# Side-chain changes in a minibinder for a DUF5680 protein

The target was a DUF5680 domain-containing protein from Paenibacillus.

Target sequence: MSRLKDLSKDKETIMLRLIGSPDLCKALYYPDSDFLDKPDIEDGSDLFYENIYPTSKVPELSVEAKSYITMAFRGYGPINNRFTKGYIYLYVIIHNSLMRTDYGFLRSDYLLDEINKLMDGQRGIGIGKTNFYKMDEMYVNDSYAGFYTSFKLVE

Starting binder sequence: SEKEKELNDMIDFFKEQIEDGVQSKLFARMAKKLMKRLEAAKGGNFTEDEQKLFNQLKELYEAYK

A model of the two together, with the target as the first chain:
């Protein structure tokens, strides 16, 4: 019955994973192409509502170059009498000027990979494990590139 | 405005978490961020509902900091 309580706890779990990942936080926080060489962020909660948003709304994007993660819970429906499926979408939104890095990969590739490591095949959200569902690009605007990765869950 | 909409989104997020009984050190540190933004936006001129929320956030922060 308490699906709304489950969603609130799931949002906190996802936030804890994101802000508790030092290298992911550096990739979001530092605009520099050598972001992994920068100091660890002392308190990842500083990124809360700066770079990481627990909402499906795309924030009003900064004129200054920034990187963002947002989230949505979508497509919930019954599987059978006892279980409900649903999907977690994590959106990566990156200013075009930040895309190239010193490491031979795009910032988007790095962020999506780090998110997938934190979410795919992992317990703690719903029943069992969350499993990778889809990854794709999406249009945002002329200055920002958008991507998402998504995970299937059962409640 | 952009800042006002974002503040309202933060308020809604925290109200949902508090109603659902979410409590942790991490959530308490995020609560501090909302408290700072409320003070900055309102200059201490809180409505009754805003003052109630601020007090709840303060209790959460002090209990789990």
């Amino acid at each position: 019955m308490s699906r709304l309580k489950d969603l609130s706890k799931d949002k906190e779990t996802i936030m804890l994973r994101l802000i508790g990942s030092p290298d992911l936080c550096k990739a979001l926080y530092y605009p520099d192409s050598d972001f992994l060489d920068k100091p660890d962020i002392e308190d990842g909660s500083d990124l809360f509502y700066e770079n990481i948003y627990p909402t499906s709304k795309v924030p009003e994007l900064s004129v200054e170059a920034k990187s963002y993660i947002t989230m949505a819970f979508r497509g919930y429906g019954p599987i059978n009498n006892r279980f409900t499926k649903g999907y977690i979408y994590l959106y990566v939104i990156i200013h075009n000027s930040l895309m190239r890095t010193d490491y031979g990969f795009l910032r988007s590739d790095y962020l999506l990979d780090e998110i997938n490591k934190l979410m795919d095949g992992q317990r703690g959200i719903g029943i069992g494990k969350t499993n990778f569902y889809k990854m794709d690009e999406m249009y945002v605007n002329d200055s920002y590139a958008g991507f998402y990765t998504s995970f299937k869950l059962v409640e | 405005s952009e800042k006002e909409k974002e503040l309202n989104d933060m308020i809604d997020f925290f109200k949902e978490q508090i109603e659902d009984g979410v409590q942790s050190k991490l959530f308490a540190r995020m609560a501090k961020k909302l408290m700072k933004r409320l003070e900055a936006a309102k200059g201490g001129n809180f409505t009754e509902d805003e003052q109630k929320l601020f007090n709840q956030l303060k209790e959460l922060y002090e209990a789990y900091k």

All structures and outcomes described here are computed predictions, and none has been checked by experiment.

## Helices 1 and 2 of the binder

With Glu16 to Phe in helix 1 and Lys33 to Asn in helix 2, the binder was predicted to bind less tightly than the starting design. Neither sequence could be placed reliably on the target, so no contacts explained the decline. The starting design remained the current lead.

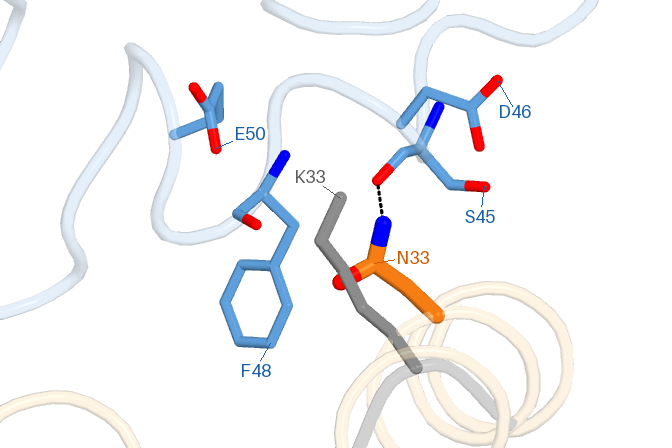
Lys33 to Asn near target Ser45, Asp46, Phe48 and Glu50, with the old side chain in gray, the new one in orange and target residues in blue. Only one of the repeated predictions is pictured each time, with dashes for its possible hydrogen bonds; the text follows the consensus of the predictions, so the two can differ.

Following Leu26 to Val in helix 2, the binder was expected to bind about as strongly as before. The smaller, branched side chain lay against target Leu16 and Ile19, a chemically suitable nonpolar patch. This brought no clear advantage, and Leu26 was retained.

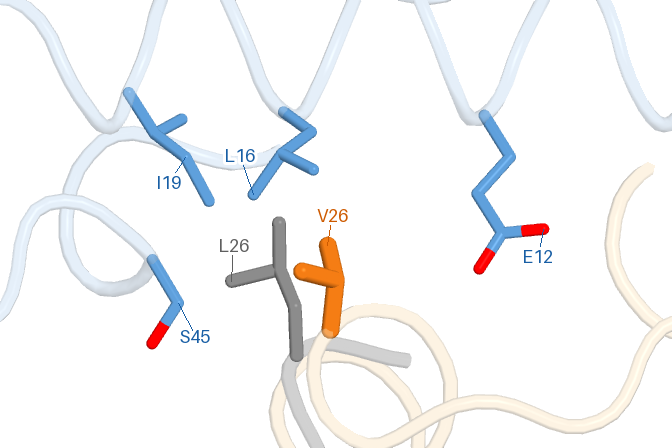
Leu26 to Val, with target Glu12, Leu16, Ile19 and Ser45.

With Asp9 to Met in helix 1 and Lys33 to Gly in helix 2, the modelled binder held the target less firmly. Its position remained uncertain. Glycine tends to destabilize helices, which may have contributed, but the two changes could not be separated.

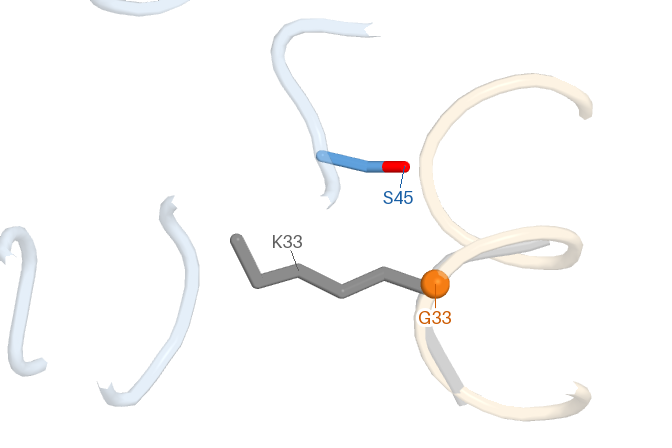
Lys33 to Gly near target Ser45, with the old binder superimposed on the new pose.

With Ser24 to Asn in the loop between the helices and Met30 to Val in helix 2, predicted binding was reduced. Valine has less reach than methionine and suits a helix less well, although without a dependable pose the cause stayed open.

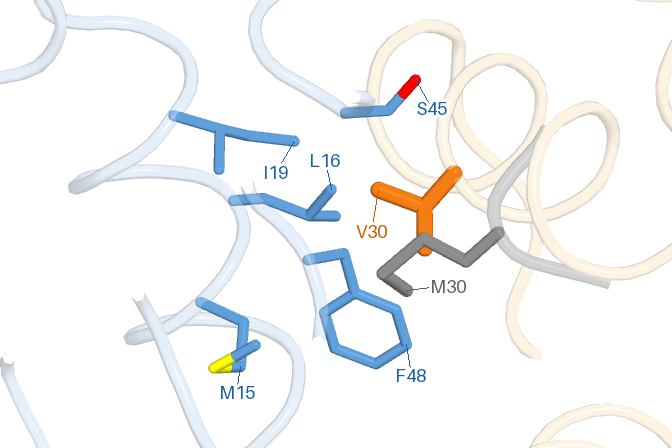
Met30 to Val, with target Met15, Leu16, Ile19, Ser45 and Phe48.

Once Gln17 to Met in helix 1 and Phe27 to Met in helix 2 were in the sequence, computed affinity was higher. The binder now took up a defined position, with Met17 against target Ser8 and Glu12, and Met27 also against Glu12. Flexible methionines may fit well along the carbon portions of these polar helical residues. Both changes were carried forward in the current lead, their separate contributions unknown.

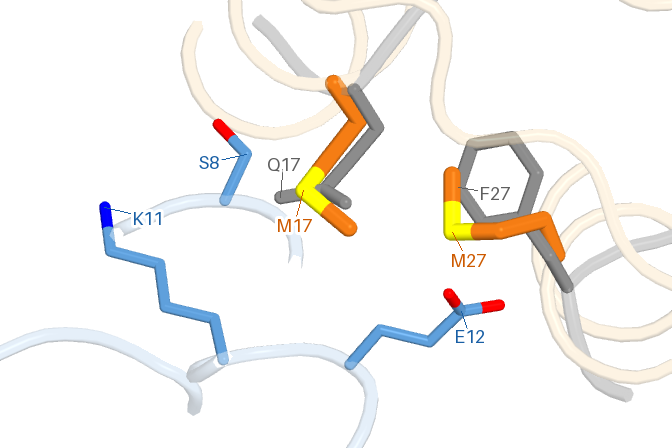
Gln17 to Met and Phe27 to Met, with target Ser8, Lys11 and Glu12.

## Around the target's Lys11 and Phe48

With Glu2 to Gln and Phe13 to Leu, both in helix 1, the binder was predicted to bind far less tightly than the current lead. Glu2 had been close to the similarly charged target Glu60, and Phe13 had rested on target Phe48 and Pro54. The variant had no reliable placement. Since neutralizing Glu2 should ease repulsion, loss of the aromatic ring was the more plausible cause, though it was not isolated.

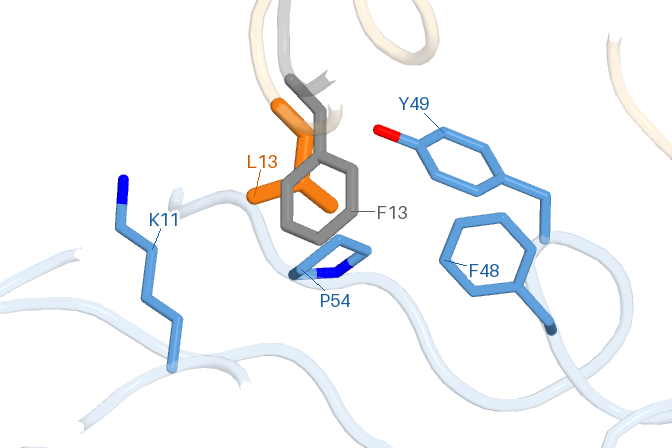
Phe13 to Leu near target Lys11, Phe48, Tyr49 and Pro54, with the variant overlaid on the earlier design's pose.

Following Glu16 to Tyr in helix 1, the binder was expected to bind much more weakly. Glu16 had formed a salt bridge with target Lys11, and without it the pose became uncertain. A bulky, neutral ring probably could not replace that charge pairing, a reading consistent with the earlier variant containing Phe16.

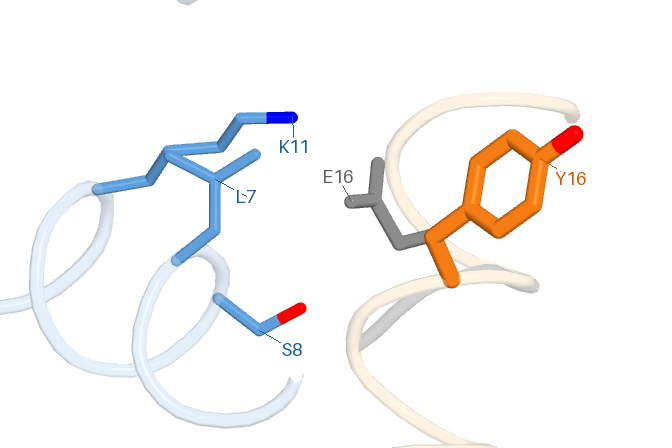
Glu16 to Tyr near target Leu7, Ser8 and Lys11, with the variant placed on the earlier design's pose.

With Leu26 to Phe and Lys33 to Leu in helix 2, the modelled binder held the target less firmly. Leu26 had fitted against target Leu16 and Ile19, while Lys33 had touched Phe48 and hydrogen-bonded to the backbone of Asp46 and Phe48. The variant did not settle convincingly on the target. Crowding at position 26 or loss of the lysine's contacts could have been responsible.

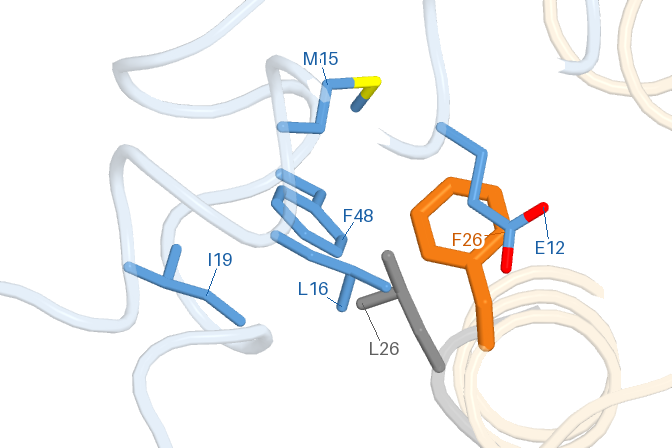
Leu26 to Phe, with target Glu12, Met15, Leu16, Ile19 and Phe48.

With Phe13 to Leu and Asp20 to Glu applied in helix 1, predicted binding was sharply reduced. Asp20 had lain against target Lys5 and Ser8 and hydrogen-bonded to Ser8, an arrangement that a longer side chain might disturb. The pose was again unresolved. Both variants containing Leu13 had now fared badly, suggesting a need for the ring against target Phe48 and Pro54, although each carried another change.

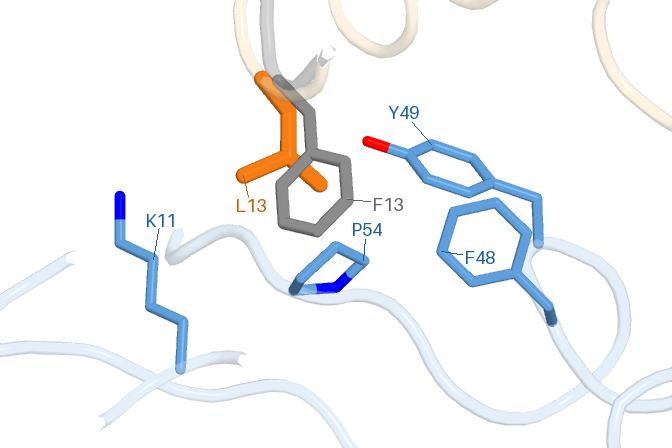
Phe13 to Leu superimposed on the earlier design's pose, with target Lys11, Phe48, Tyr49 and Pro54.

Once Met30 to Phe was in helix 2, computed affinity was much higher. Met30 had contacted target Met15 and Phe48, whereas the new ring met Tyr49. Nearby contacts also shifted: binder Phe13 reached target Met15, and Leu26 reached Glu12 and Phe48, while Asp9 lost its hydrogen bond to Tyr49 and its packing against Tyr49 and Thr55. A large, rigid ring probably filled this aromatic region better, which would also fit the poor result for the variant with Val30. Phe30 became part of the current lead.

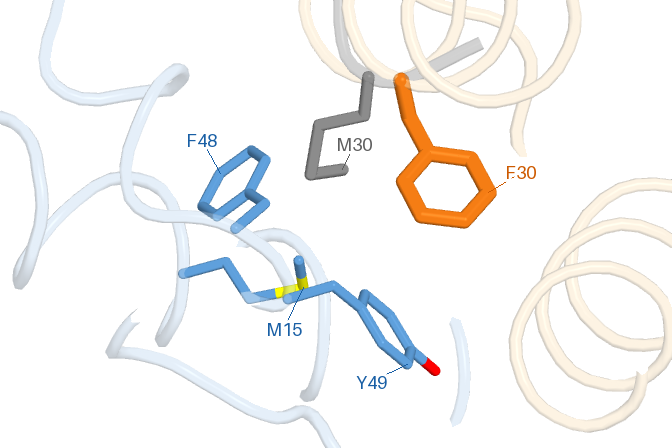
Met30 to Phe, with target Met15, Phe48 and Tyr49.

With Ile11 to Met in helix 1 and Lys33 to Ile in helix 2, the binder was predicted to bind more tightly. Neither residue at position 11 made lasting contact with the target. Ile33 exchanged the lysine's backbone hydrogen bonds for nonpolar contact with target Phe48. Binder Asp9 regained its packing and hydrogen bond with Tyr49, and Met10 reached Phe48, while Phe13 left Met15, and Met17 and Leu26 left Glu12.

Better coverage of target Phe48 may explain the gain, but an indirect effect of Met11 could not be excluded. Leucine at position 33 had appeared in a poorer pair, so hydrophobicity there was no guarantee. Both changes were carried forward.

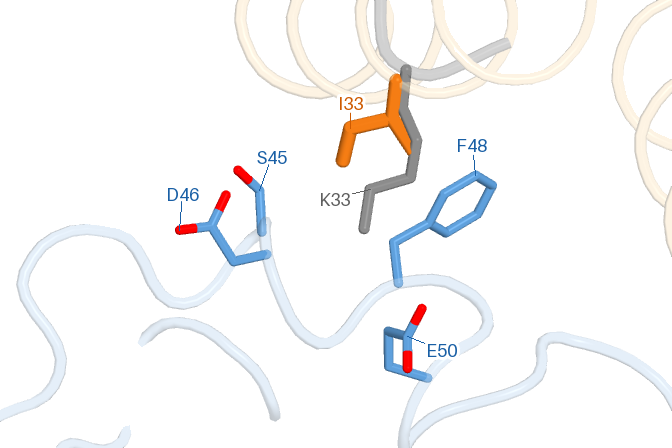
Lys33 to Ile, with target Ser45, Asp46, Phe48 and Glu50.

## The binder's connecting loop and helix 1

Following Val22 to Arg in the loop, the binder was expected to bind far more weakly than the current lead. Val22 had nestled against target Ser8 and Glu12, and the variant could not be positioned with confidence. Although arginine could in principle pair with Glu12, its length and charge probably suited neither this close fit nor the nearby target Lys5 and Lys9.

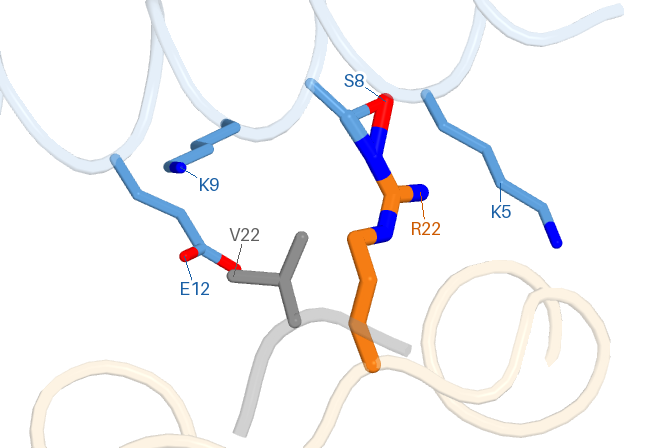
Val22 to Arg, with target Lys5, Ser8, Lys9 and Glu12.

With Asp9 to Lys and Met10 to Ile in helix 1, the modelled binder held the target much less firmly. Asp9 had touched and hydrogen-bonded to target Tyr49, and Met10 had spanned Phe48 and Tyr49. No dependable pose remained. Either the charge reversal or the shorter, branched side chain could have disrupted the fit against this target loop.

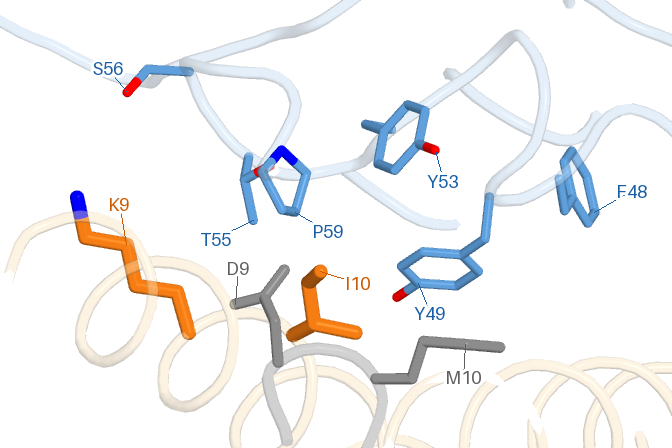
Met10 to Ile and Asp9 to Lys, with target Phe48, Tyr49, Tyr53, Thr55, Ser56 and Pro59.

With Met10 to Phe applied alone, predicted binding was greatly reduced. The binder's placement became uncertain, even though a ring might seem a natural partner for target Phe48 and Tyr49. The site apparently needed methionine's slender, flexible shape, an inference that also fitted the variant containing Ile10.

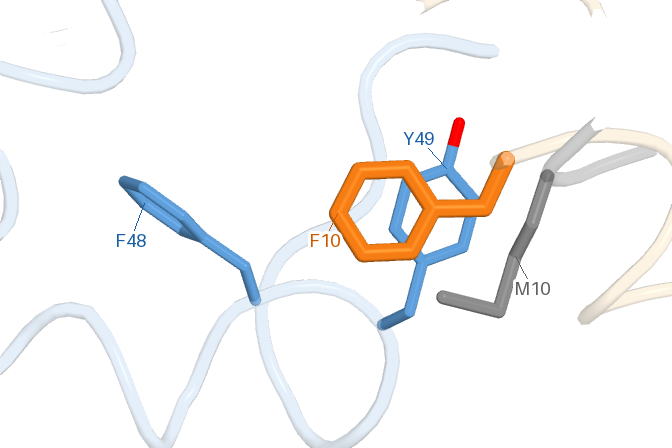
Met10 to Phe, with target Phe48 and Tyr49.

Once Phe14 to Met and Asp20 to Asn were in helix 1, computed affinity was higher. Met14 only grazed target Phe48, against which Phe14 had packed. Asn20 preserved the aspartate's contacts with target Lys5 and Ser8, including the hydrogen bond to Ser8. Elsewhere, binder Asp9 gained a salt bridge to Lys57 and a backbone hydrogen bond with Tyr49, and Glu16 gained a hydrogen bond to Ser8. A small adjustment of helix 1 may have allowed these polar contacts, but neither change could be credited alone. Both entered the current lead.

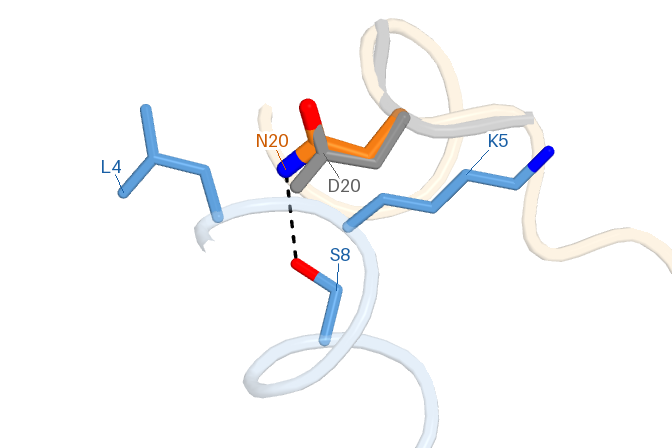
Asp20 to Asn, with target Leu4, Lys5 and Ser8.

With Phe13 to Asp in helix 1, the binder was predicted to bind far less tightly. The ring that had covered target Phe48 and Pro54 was gone, and the pose was no longer well defined. A short, charged side chain is costly to bury against nonpolar groups. Together with the Leu13 variants, this suggested that the site favored a large aromatic residue.

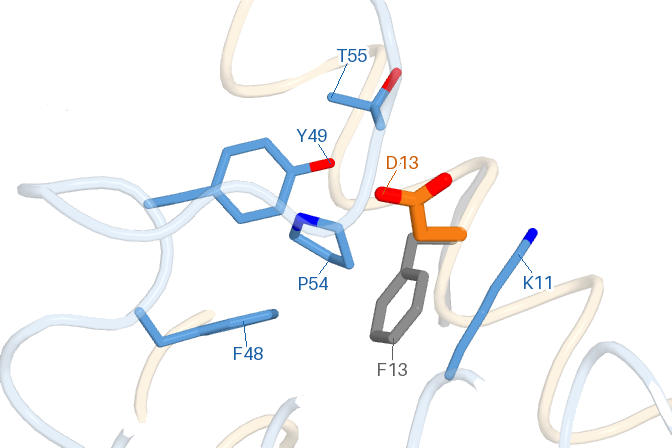
Phe13 to Asp near target Lys11, Phe48, Tyr49, Pro54 and Thr55, with the variant overlaid on the earlier design's pose.

Following Glu6 to Gln and Asn20 to Met in helix 1, the binder was expected to bind much more weakly. Gln6 kept the packing and hydrogen bond with target Tyr53 but lost contact with Tyr49. Met20 still touched target Lys5 and Ser8 and also reached Leu4, but gave up the hydrogen bond to Ser8. The added nonpolar contact seemingly did not make up for these losses, whose individual costs were unknown.

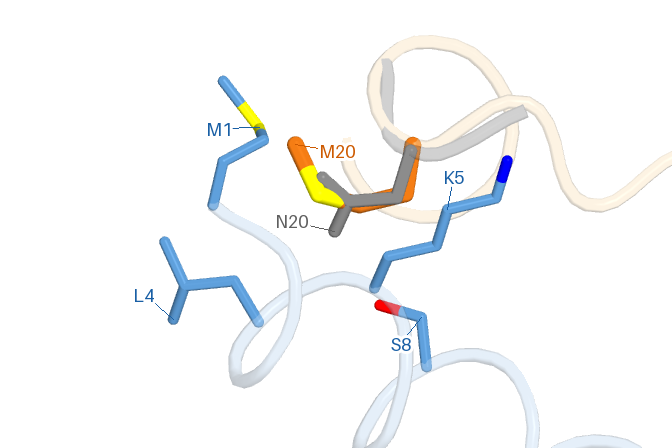
Asn20 to Met, with target Met1, Leu4, Lys5 and Ser8.

## The interface as a whole

The best design overall carried Ile11 to Met, Phe14 to Met, Gln17 to Met, Asp20 to Asn, Phe27 to Met, Met30 to Phe and Lys33 to Ile. It had a confidently modelled interface and was predicted to bind far more strongly than the starting design.

Final binder sequence: SEKEKELNDMMDFMKEMIENGVQSKLMARFAKILMKRLEAAKGGNFTEDEQKLFNQLKELYEAYK

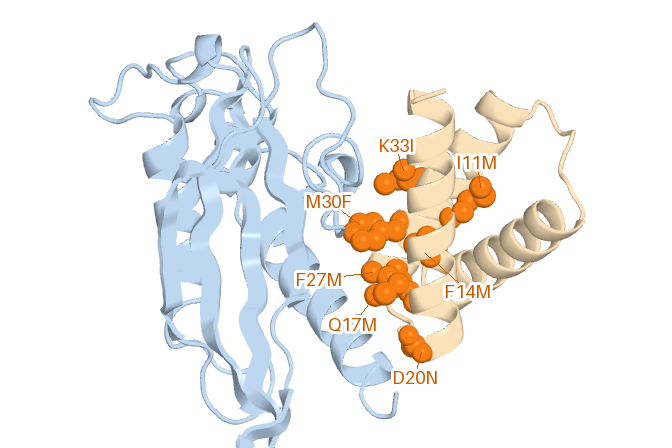
The final complex, with the target in pale blue, the binder in pale orange and side chains that differ from the start as orange spheres.

The predictions favored a nonpolar cluster around target Phe48, with a particular shape at each binder position: flexible Met10, aromatic Phe13 and Phe30, and, less certainly, branched Ile33. In the final model, Phe30 lay against target Met15, Ser45 and Phe48. Along the adjoining target helix, they favored an aliphatic residue at position 26 against Met15, Leu16 and Ile19, compact Val22 against Ser8 and Glu12, and the methionine pair at 17 and 27 beside Glu12.

Around this cluster, the predictions favored polar partners, most clearly an acid at binder position 16 for target Lys11. A short hydrogen-bonding residue at 20 appeared to suit Ser8, and Glu6 and Asp9 suited the loop bearing Tyr49, Tyr53 and Lys57, although these were changed only in pairs. Binder Ser24 hydrogen-bonded to target Glu12, while Arg29 and Arg37, never varied, paired with Asp43 and Glu50.

The changes most clearly disfavored were a ring at binder position 10 or 16, a long, charged side chain at 22, and replacement of the ring at 13.